# Designing an antibody Fv against a HigA family antidote protein

Target, a bacterial HigA family addiction module antidote protein: MMRNQMRPIHPGEILREEFVVPFGMSGNALARALHVPANRINAILNESRNLTADTALRLARFFGTTPEFWMNLQKTYELRLAEVSTGVVIQRSIKPNQPGLASPDRSSSPKRSKKVA

Starting Fv: VH: QVQLVQSGGGVVQPRRSLRLSCAASGFTFSSYGMHWVRQAPGKGLEWVAVISKKLNFKYYADSVKGRFTVSRDNSKNTLYLQMNSLRAEDTSVYYCARGARGPISDEEEEPQIDTWGQGTLVTVSS VL: QPVLTQPPSASGSPGQRVTISCSGSSSDDDFSEVNWYQQLPGTAPKLLIYSDKKRASGVPDRFSGSKSGTSASLAISGLQSEDEAVYYCAALGLSPGYQLVFGGGTKLTVL

Modelled complex:
Amino acid sequence: MMRNQMRPIHPGEILREEFVVPFGMSGNALARALHVPANRINAILNESRNLTADTALRLARFFGTTPEFWMNLQKTYELRLAEVSTGVVIQRSIKPNQPGLASPDRSSSPKRSKKVA
Amino acid sequence: QVQLVQSGGGVVQPRRSLRLSCAASGFTFSSYGMHWVRQAPGKGLEWVAVISKKLNFKYYADSVKGRFTVSRDNSKNTLYLQMNSLRAEDTSVYYCARGARGPISDEEEEPQIDTWGQGTLVTVSS
Amino acid sequence: QPVLTQPPSASGSPGQRVTISCSGSSSDDDFSEVNWYQQLPGTAPKLLIYSDKKRASGVPDRFSGSKSGTSASLAISGLQSEDEAVYYCAALGLSPGYQLVFGGGTKLTVL
């Protein structure tokens, strides 16, 4: 359901459903057009591989989108996926930032999470 | 049965506008890309435009870019072609055509166009 | 602009085999898989072959497609009078931007 956006949407779904499928293009033909190995494109279309900045630049050149269109889809996907998988744990274990005290000694400290492997 | 029923053709003077319609039935319209293809009298087929399913990504042949606009209304199962600044060389039979559904199933490959409307004649004449 | 070239005409007698060529103009990566369309006189085109060699539903097996390098072929065996039509190849140009390209068409005459 597009209006509530609750599920993670892999950028491969958008590439497949709005570009490859409606235009009658094969994943192999697209890979040839982008000058990349076919398994890169086919894995993205099957939602088993992340869409990288290099791929975003090539898709933008070929389809006349911005590269940011593709990178924002990937970014939103990664955030939503993390929210679904670890969001409750994060909310329970890390207190929200309140305006106020920041310690100089904490500026370089690495973050630790005891509940995430 | 899949049907694409076209309307809106006719005779029009140069530099005027015309809008073609293509009413779809017998399939889930919003699941398919849609094309316009034209054929001048006695000539071959020329691709004109394509529009994606729901996000309305559009591409045009160079011969019509800037003058023609493809659009769709998925709630009315209708495809449109707005033709502005018409020229004599735009005289053609215009076909709407259904694009591929694509490899949503285990099928690897799909046709670029699988179904054609009956065509409508546009004549641009003084 | 990508171009698909077909002979303007072809002919054959009933029962013979005829082939219709479709050639791209440049390097191996210029075009996608090829579709073939049949247009009977006074009618809309009809899908015949897609993905270089797959027959559309209801198309007799005497129609076959093939592709090698930048050249594609439609073969019609056991030629019949009802095969008299114009045949178009089509493919996507793989240069930037979407471009669906049709060949110029081949008028097949059955003698």

Residues are numbered sequentially along each chain. The prefixes H: and L: mark the binder's heavy and light chains, and residues without a prefix belong to the target. Every structure and outcome described here was computed, and none was measured.

The site was largely helical, combining charged residues (Glu17, Glu18, Arg32) with a nonpolar group (Phe19, Pro22, Phe23, Phe62, Phe63, Phe69). In the starting design, CDR-H2 gathered around Glu18 and reached several of the phenylalanines. CDR-L3 met Phe23, Met25 and Phe62, while CDR-L1 met Ser26 and Arg32.

## 1. H:I104V/L:F31W/L:Y98L

The H:I104V/L:F31W/L:Y98L variant was predicted to bind more strongly than the starting design. In CDR-L3, L:Tyr98 had rested against Phe23 and hydrogen-bonded to its backbone. Leucine gave up that bond but lay against both Phe23 and Phe62, a plausible fit for a nonpolar side chain among aromatic rings.

L:Trp31 in CDR-L1 kept the backbone hydrogen bond to Arg32, and H:104 in CDR-H3 had no lasting target contact as either residue. No single change could be credited, and all three were carried forward.

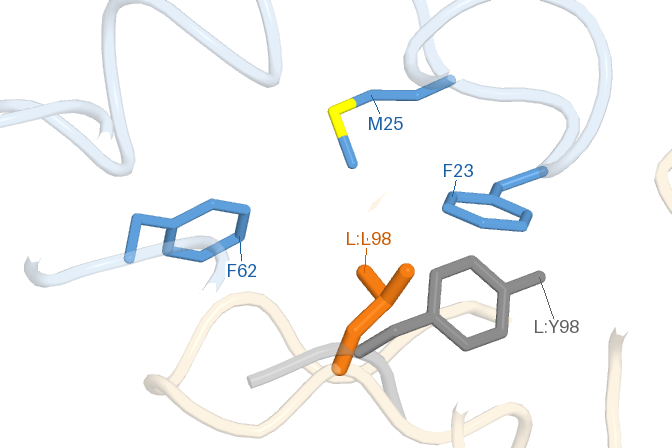
L:Y98L beside Phe23, Met25 and Phe62, with the old side chain in gray, the new one in orange and target residues in blue. The close-ups each come from a single predicted structure, whose polar contacts are dashed; the text goes by what most predictions agree on, which may be fewer bonds.

## 2. H:S52R/H:Y59H/L:L98A

The predicted effect of H:S52R/H:Y59H/L:L98A, judged against the best design so far, was a large reduction in binding. No reliable pose emerged, so only the earlier contacts could guide interpretation.

In CDR-H2, H:Ser52 had hydrogen-bonded to Glu18 and sat against Phe23, while H:Tyr59 had covered Phe23 and Phe63 and bonded to the Phe63 backbone. Arginine may have been too bulky for the serine's place. Histidine and alanine also offered the phenylalanines less nonpolar surface than H:Tyr59 and L:Leu98 had. Any of these could have contributed, and none was kept.

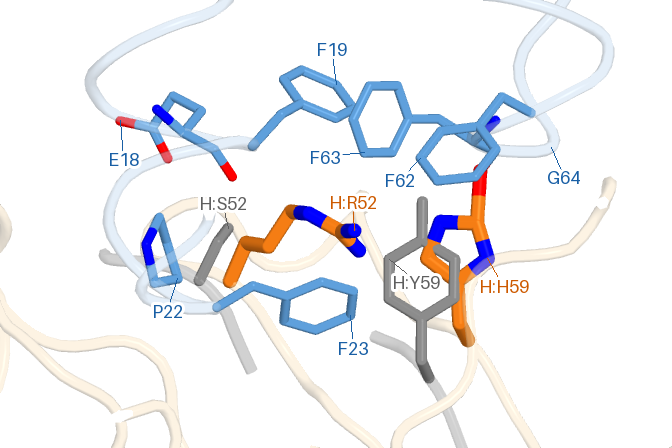
H:S52R/H:Y59H among target residues including Glu18, Phe23 and Phe63.

## 3. H:D114E/L:D30G

Predicted binding after H:D114E/L:D30G was stronger. Neither H:114 in CDR-H3 nor L:30 in CDR-L1 engaged the target consistently, before or after. The new contacts arose in CDR-L3, where L:Pro96 settled against Phe62 and L:Leu98 reached Phe63. An indirect adjustment of the loops was one possible explanation. The pair joined the best design so far, their separate effects unknown.

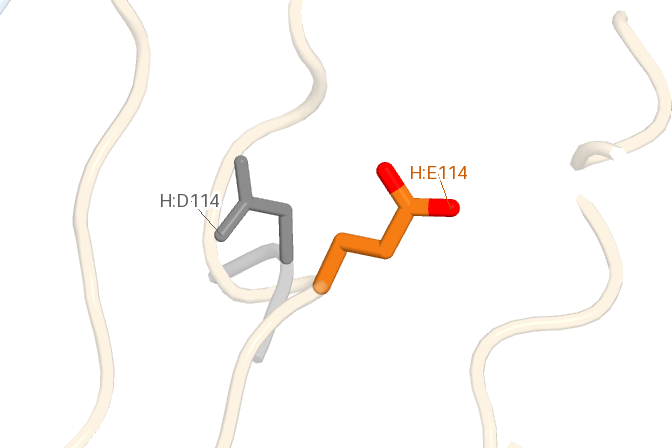
H:D114E, with no target residue near enough to be drawn.

## 4. H:S52Y/H:F57V/H:A100G

The H:S52Y/H:F57V/H:A100G variant was expected to bind far less strongly, and it could not be placed on the target with confidence. H:Ser52 had fitted against Glu18, Pro22 and Phe23, where tyrosine would need much more room. H:Phe57, also in CDR-H2, had spanned Phe19, Thr65 and Phe69, a reach that valine probably could not match. H:Ala100 in CDR-H3 had only grazed Val21. The CDR-H2 changes were therefore the likelier causes, and the variant was set aside.

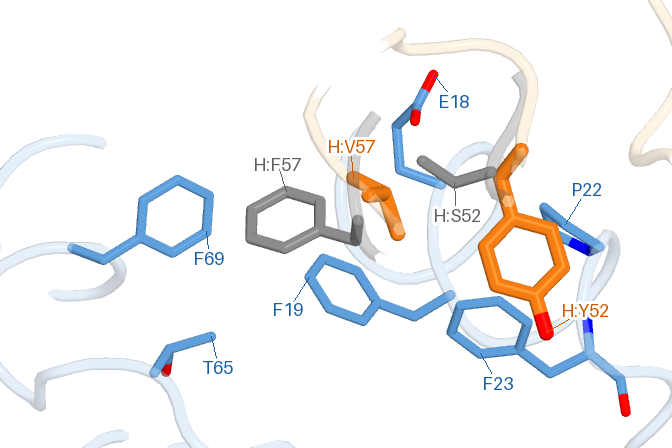
H:S52Y/H:F57V laid onto the earlier design's pose, near Glu18, Phe19, Phe23 and Phe69.

## 5. H:K53G

The computed effect of H:K53G was a reduction in binding. This CDR-H2 lysine had formed a salt bridge with Glu17, packed against Glu17 and Pro22, and made a backbone hydrogen bond to Glu18. Glycine merely brushed Glu18, and L:Pro96 also left Phe62. Losing the charge pairing and packing plausibly mattered in this background, so the lysine stayed.

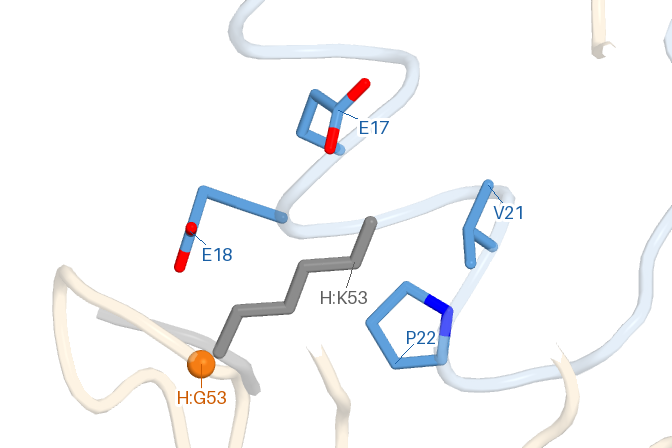
H:K53G beside Glu17, Glu18, Val21 and Pro22.

## 6. H:S105N

Modelled binding after H:S105N was about the same. Neither serine nor asparagine at this CDR-H3 position held a contact with the target, consistent with a harmless exchange of small polar residues. The change was not adopted.

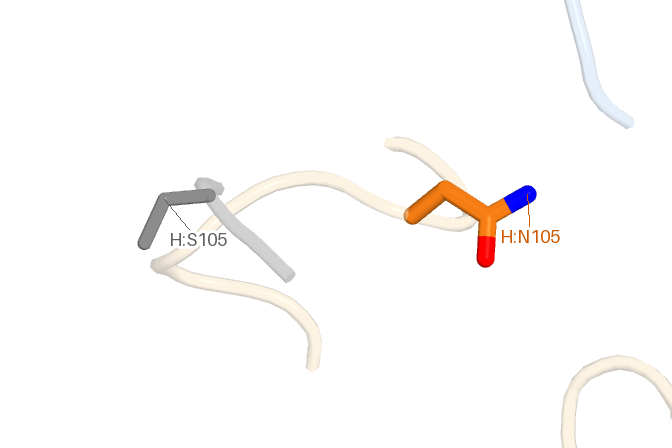
H:S105N, with the old binder laid onto the new pose and no target residue within drawing range.

## 7. H:L55I/L:L98F

The H:L55I/L:L98F variant was predicted to bind much less strongly. In CDR-H2, H:Ile55 preserved the leucine's packing and backbone hydrogen bond with Glu18. L:Phe98, however, touched only Phe23, whereas leucine had also reached Phe62 and Phe63. The contact between L:Pro96 and Phe62 disappeared too.

This suggested that a rigid ring fitted the aromatic cluster less well than leucine, although a cost from isoleucine's branching near the backbone could not be excluded. Both leucines were retained.

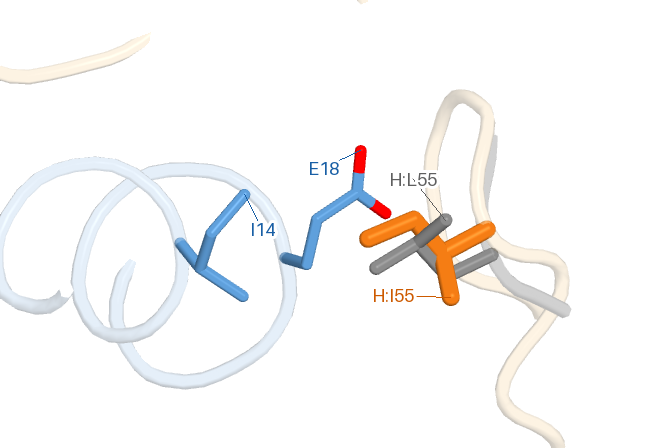
H:L55I next to Ile14 and Glu18.

## 8. L:D29G

The predicted effect of L:D29G was roughly neutral. L:Asp29 in CDR-L1 had formed a salt bridge with Arg32 in the starting design, but by now it only skimmed Arg32 and His35. Glycine made a similarly faint contact with Ala33, so there was apparently little to lose. The best design so far kept its aspartate.

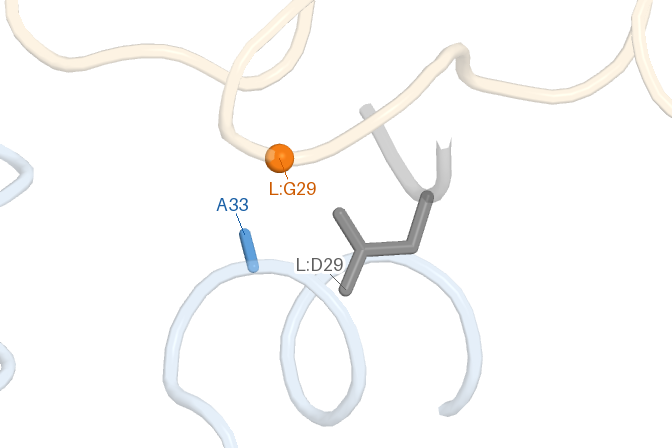
L:D29G near Ala33, with the old binder laid onto the new pose.

## 9. H:L55F

Computed binding after H:L55F was far weaker. Phenylalanine maintained the packing and backbone hydrogen bond with Glu18 and additionally touched Met2 and Ile14. These contacts did not explain the loss. The larger ring may have strained the fit of CDR-H2 around Glu18, and it was not carried forward.

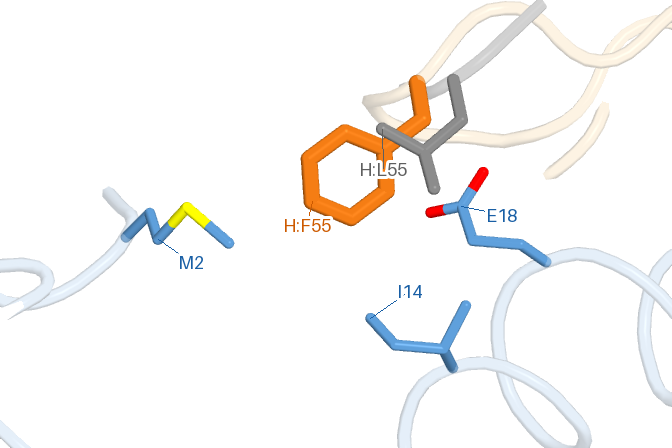
H:L55F with Met2, Ile14 and Glu18.

## 10. L:D28N

The L:D28N variant was expected to bind about as strongly as the best design so far. This CDR-L1 position had no persistent target contact in either form, so removing its negative charge seemed to matter little. The aspartate remained.

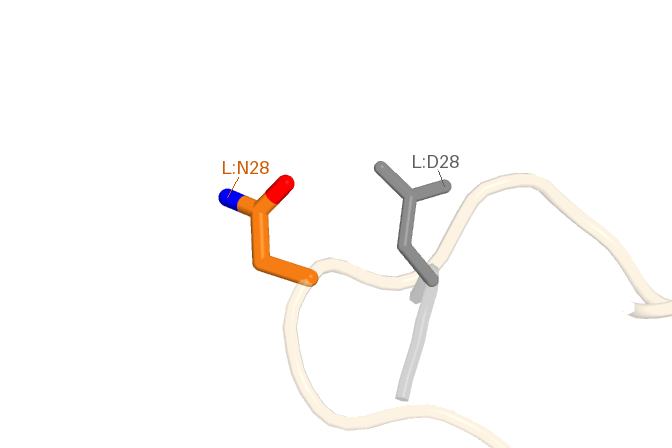
L:D28N, with the old binder laid onto the new pose and no target residue close enough to show.

## 11. H:I113S

The modelled effect of H:I113S was an improvement in binding. Neither residue at this CDR-H3 position made steady contact with the target. Elsewhere, H:Lys53 gained packing against Val21, while L:Pro96 lost its contact with Phe62. That exchange did not clearly account for the gain, though a smaller, polar residue may have let the loop settle differently. This variant became the best design so far.

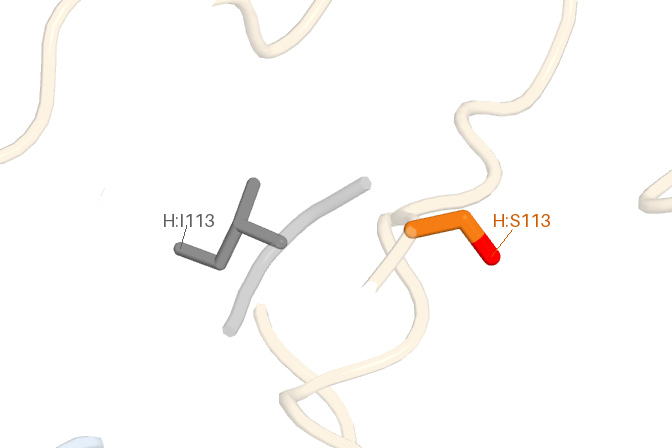
H:I113S, with the old binder laid onto the new pose and no target residue near enough to appear.

## 12. H:G99I/H:P103V/L:P96G

Predicted binding after H:G99I/H:P103V/L:P96G was essentially unchanged. In CDR-H3, H:Pro103 had lain against Arg16 and Val21, whereas valine only brushed Met25, Ser26 and Gly27. Positions H:99 and L:96 had no stable target contacts before or after.

H:Arg101 now packed against Val21, H:Gly102 formed a backbone-to-backbone hydrogen bond with it, and H:Ser52 touched Phe23. Meanwhile, H:Lys53 lost Val21 and L:Leu98 lost Phe63. Gains and losses appeared to balance, and the changes were not taken up.

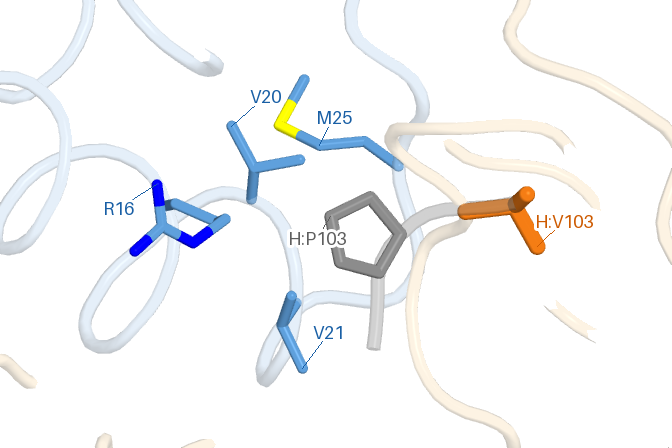
H:P103V near Arg16, Val20, Val21 and Met25.

## 13. H:S52Y

The H:S52Y variant was predicted to bind far less strongly. Tyrosine packed against Glu18, Phe19, Pro22 and Phe23, but serine's hydrogen bond to Glu18 was gone. H:Lys53 and H:Leu55 also lost their backbone hydrogen bonds to Glu18, and H:Lys53 left Val21.

New contacts from H:Lys53 to Glu18, H:Leu55 to Phe19 and L:Glu33 to the Ser26 backbone evidently did not compensate. The ring probably disrupted the loop's hold on Glu18, which could also help explain the results of variants 2 and 4. Serine was kept.

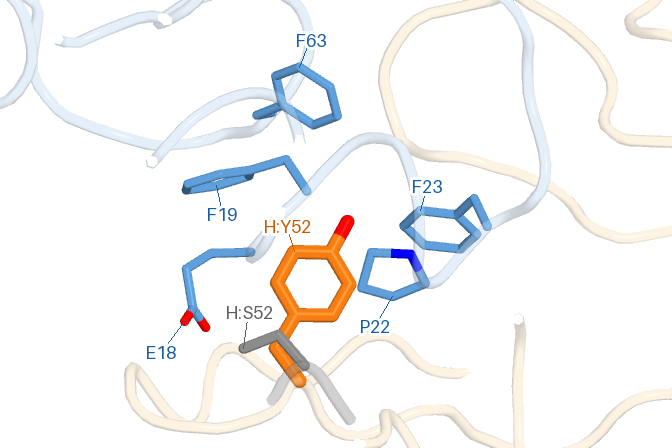
H:S52Y among Glu18, Phe19, Pro22, Phe23 and Phe63.

## 14. H:K53G/H:N56G

The computed effect of H:K53G/H:N56G on binding was close to neutral. Glycine at H:53 again gave up the Glu17 salt bridge, the lysine's packing and the backbone bond to Glu18. Its CDR-H2 neighbor H:56 only grazed Glu18 as either residue. H:Pro103 lost Arg16 and Val21, while L:Glu33 gained a hydrogen bond to the Ser26 backbone.

The contacts did not explain why this fared better than variant 5. Either the second glycine or the H:I113S background may have offset the loss. The pair was not adopted.

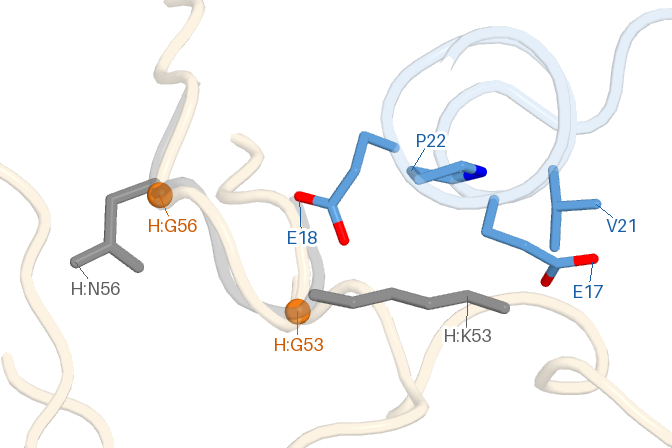
H:K53G/H:N56G beside Glu17, Glu18, Val21 and Pro22.

## The final design

The best design overall was variant 11: VH: QVQLVQSGGGVVQPRRSLRLSCAASGFTFSSYGMHWVRQAPGKGLEWVAVISKKLNFKYYADSVKGRFTVSRDNSKNTLYLQMNSLRAEDTSVYYCARGARGPVSDEEEEPQSETWGQGTLVTVSS VL: QPVLTQPPSASGSPGQRVTISCSGSSSDDGWSEVNWYQQLPGTAPKLLIYSDKKRASGVPDRFSGSKSGTSASLAISGLQSEDEAVYYCAALGLSPGLQLVFGGGTKLTVL

It carried H:I104V/H:I113S/H:D114E/L:D30G/L:F31W/L:Y98L and was predicted to bind far more strongly than the starting design, with a confidently modelled interface.

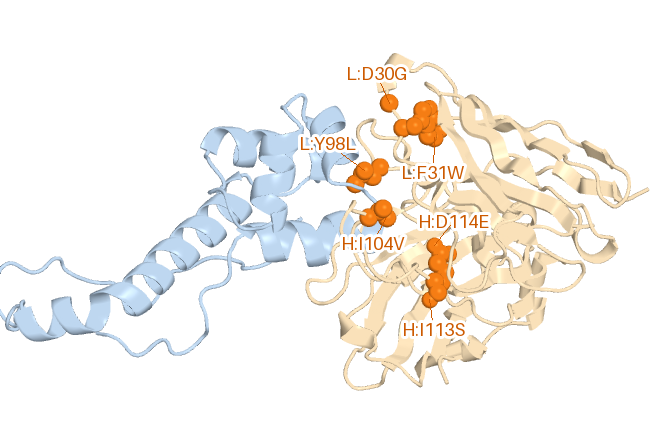
The whole final complex, with the target in pale blue, the binder in pale orange and side chains that differ from the start as orange spheres.

## What this target wants from a binder

The predictions favored a CDR-H2 closely fitted around Glu18, with a small hydrogen-bonding serine at H:52, backbone bonds from H:53 to H:55, and leucine at H:55. Lysine at H:53 complemented Glu17, although it was dispensable in one context.

On the phenylalanine cluster, the favored designs placed H:Phe57 against Phe19 and Phe69, H:Val50 against Phe23, H:Tyr59 against Phe23 and Phe63, and L:Leu98 against Phe62 and Phe63. None of these was tested alone. Around them, L:Leu92 covered Met25, L:Leu94 met Ala29 and Ala33, and hydrogen bonds linked H:His35 to Pro22, L:Trp31 to Arg32 and L:Glu33 to Ser26.

The predictions argued most clearly against bulky rings at H:52 and H:55, even when these touched more of the target. Variants that shrank H:57 or H:59, or replaced L:Leu98, also fared poorly, though always alongside other changes. L:28, L:29 and H:105 tolerated the substitutions tried, and the gain from H:I113S suggested that loop positions away from the target also deserve exploration.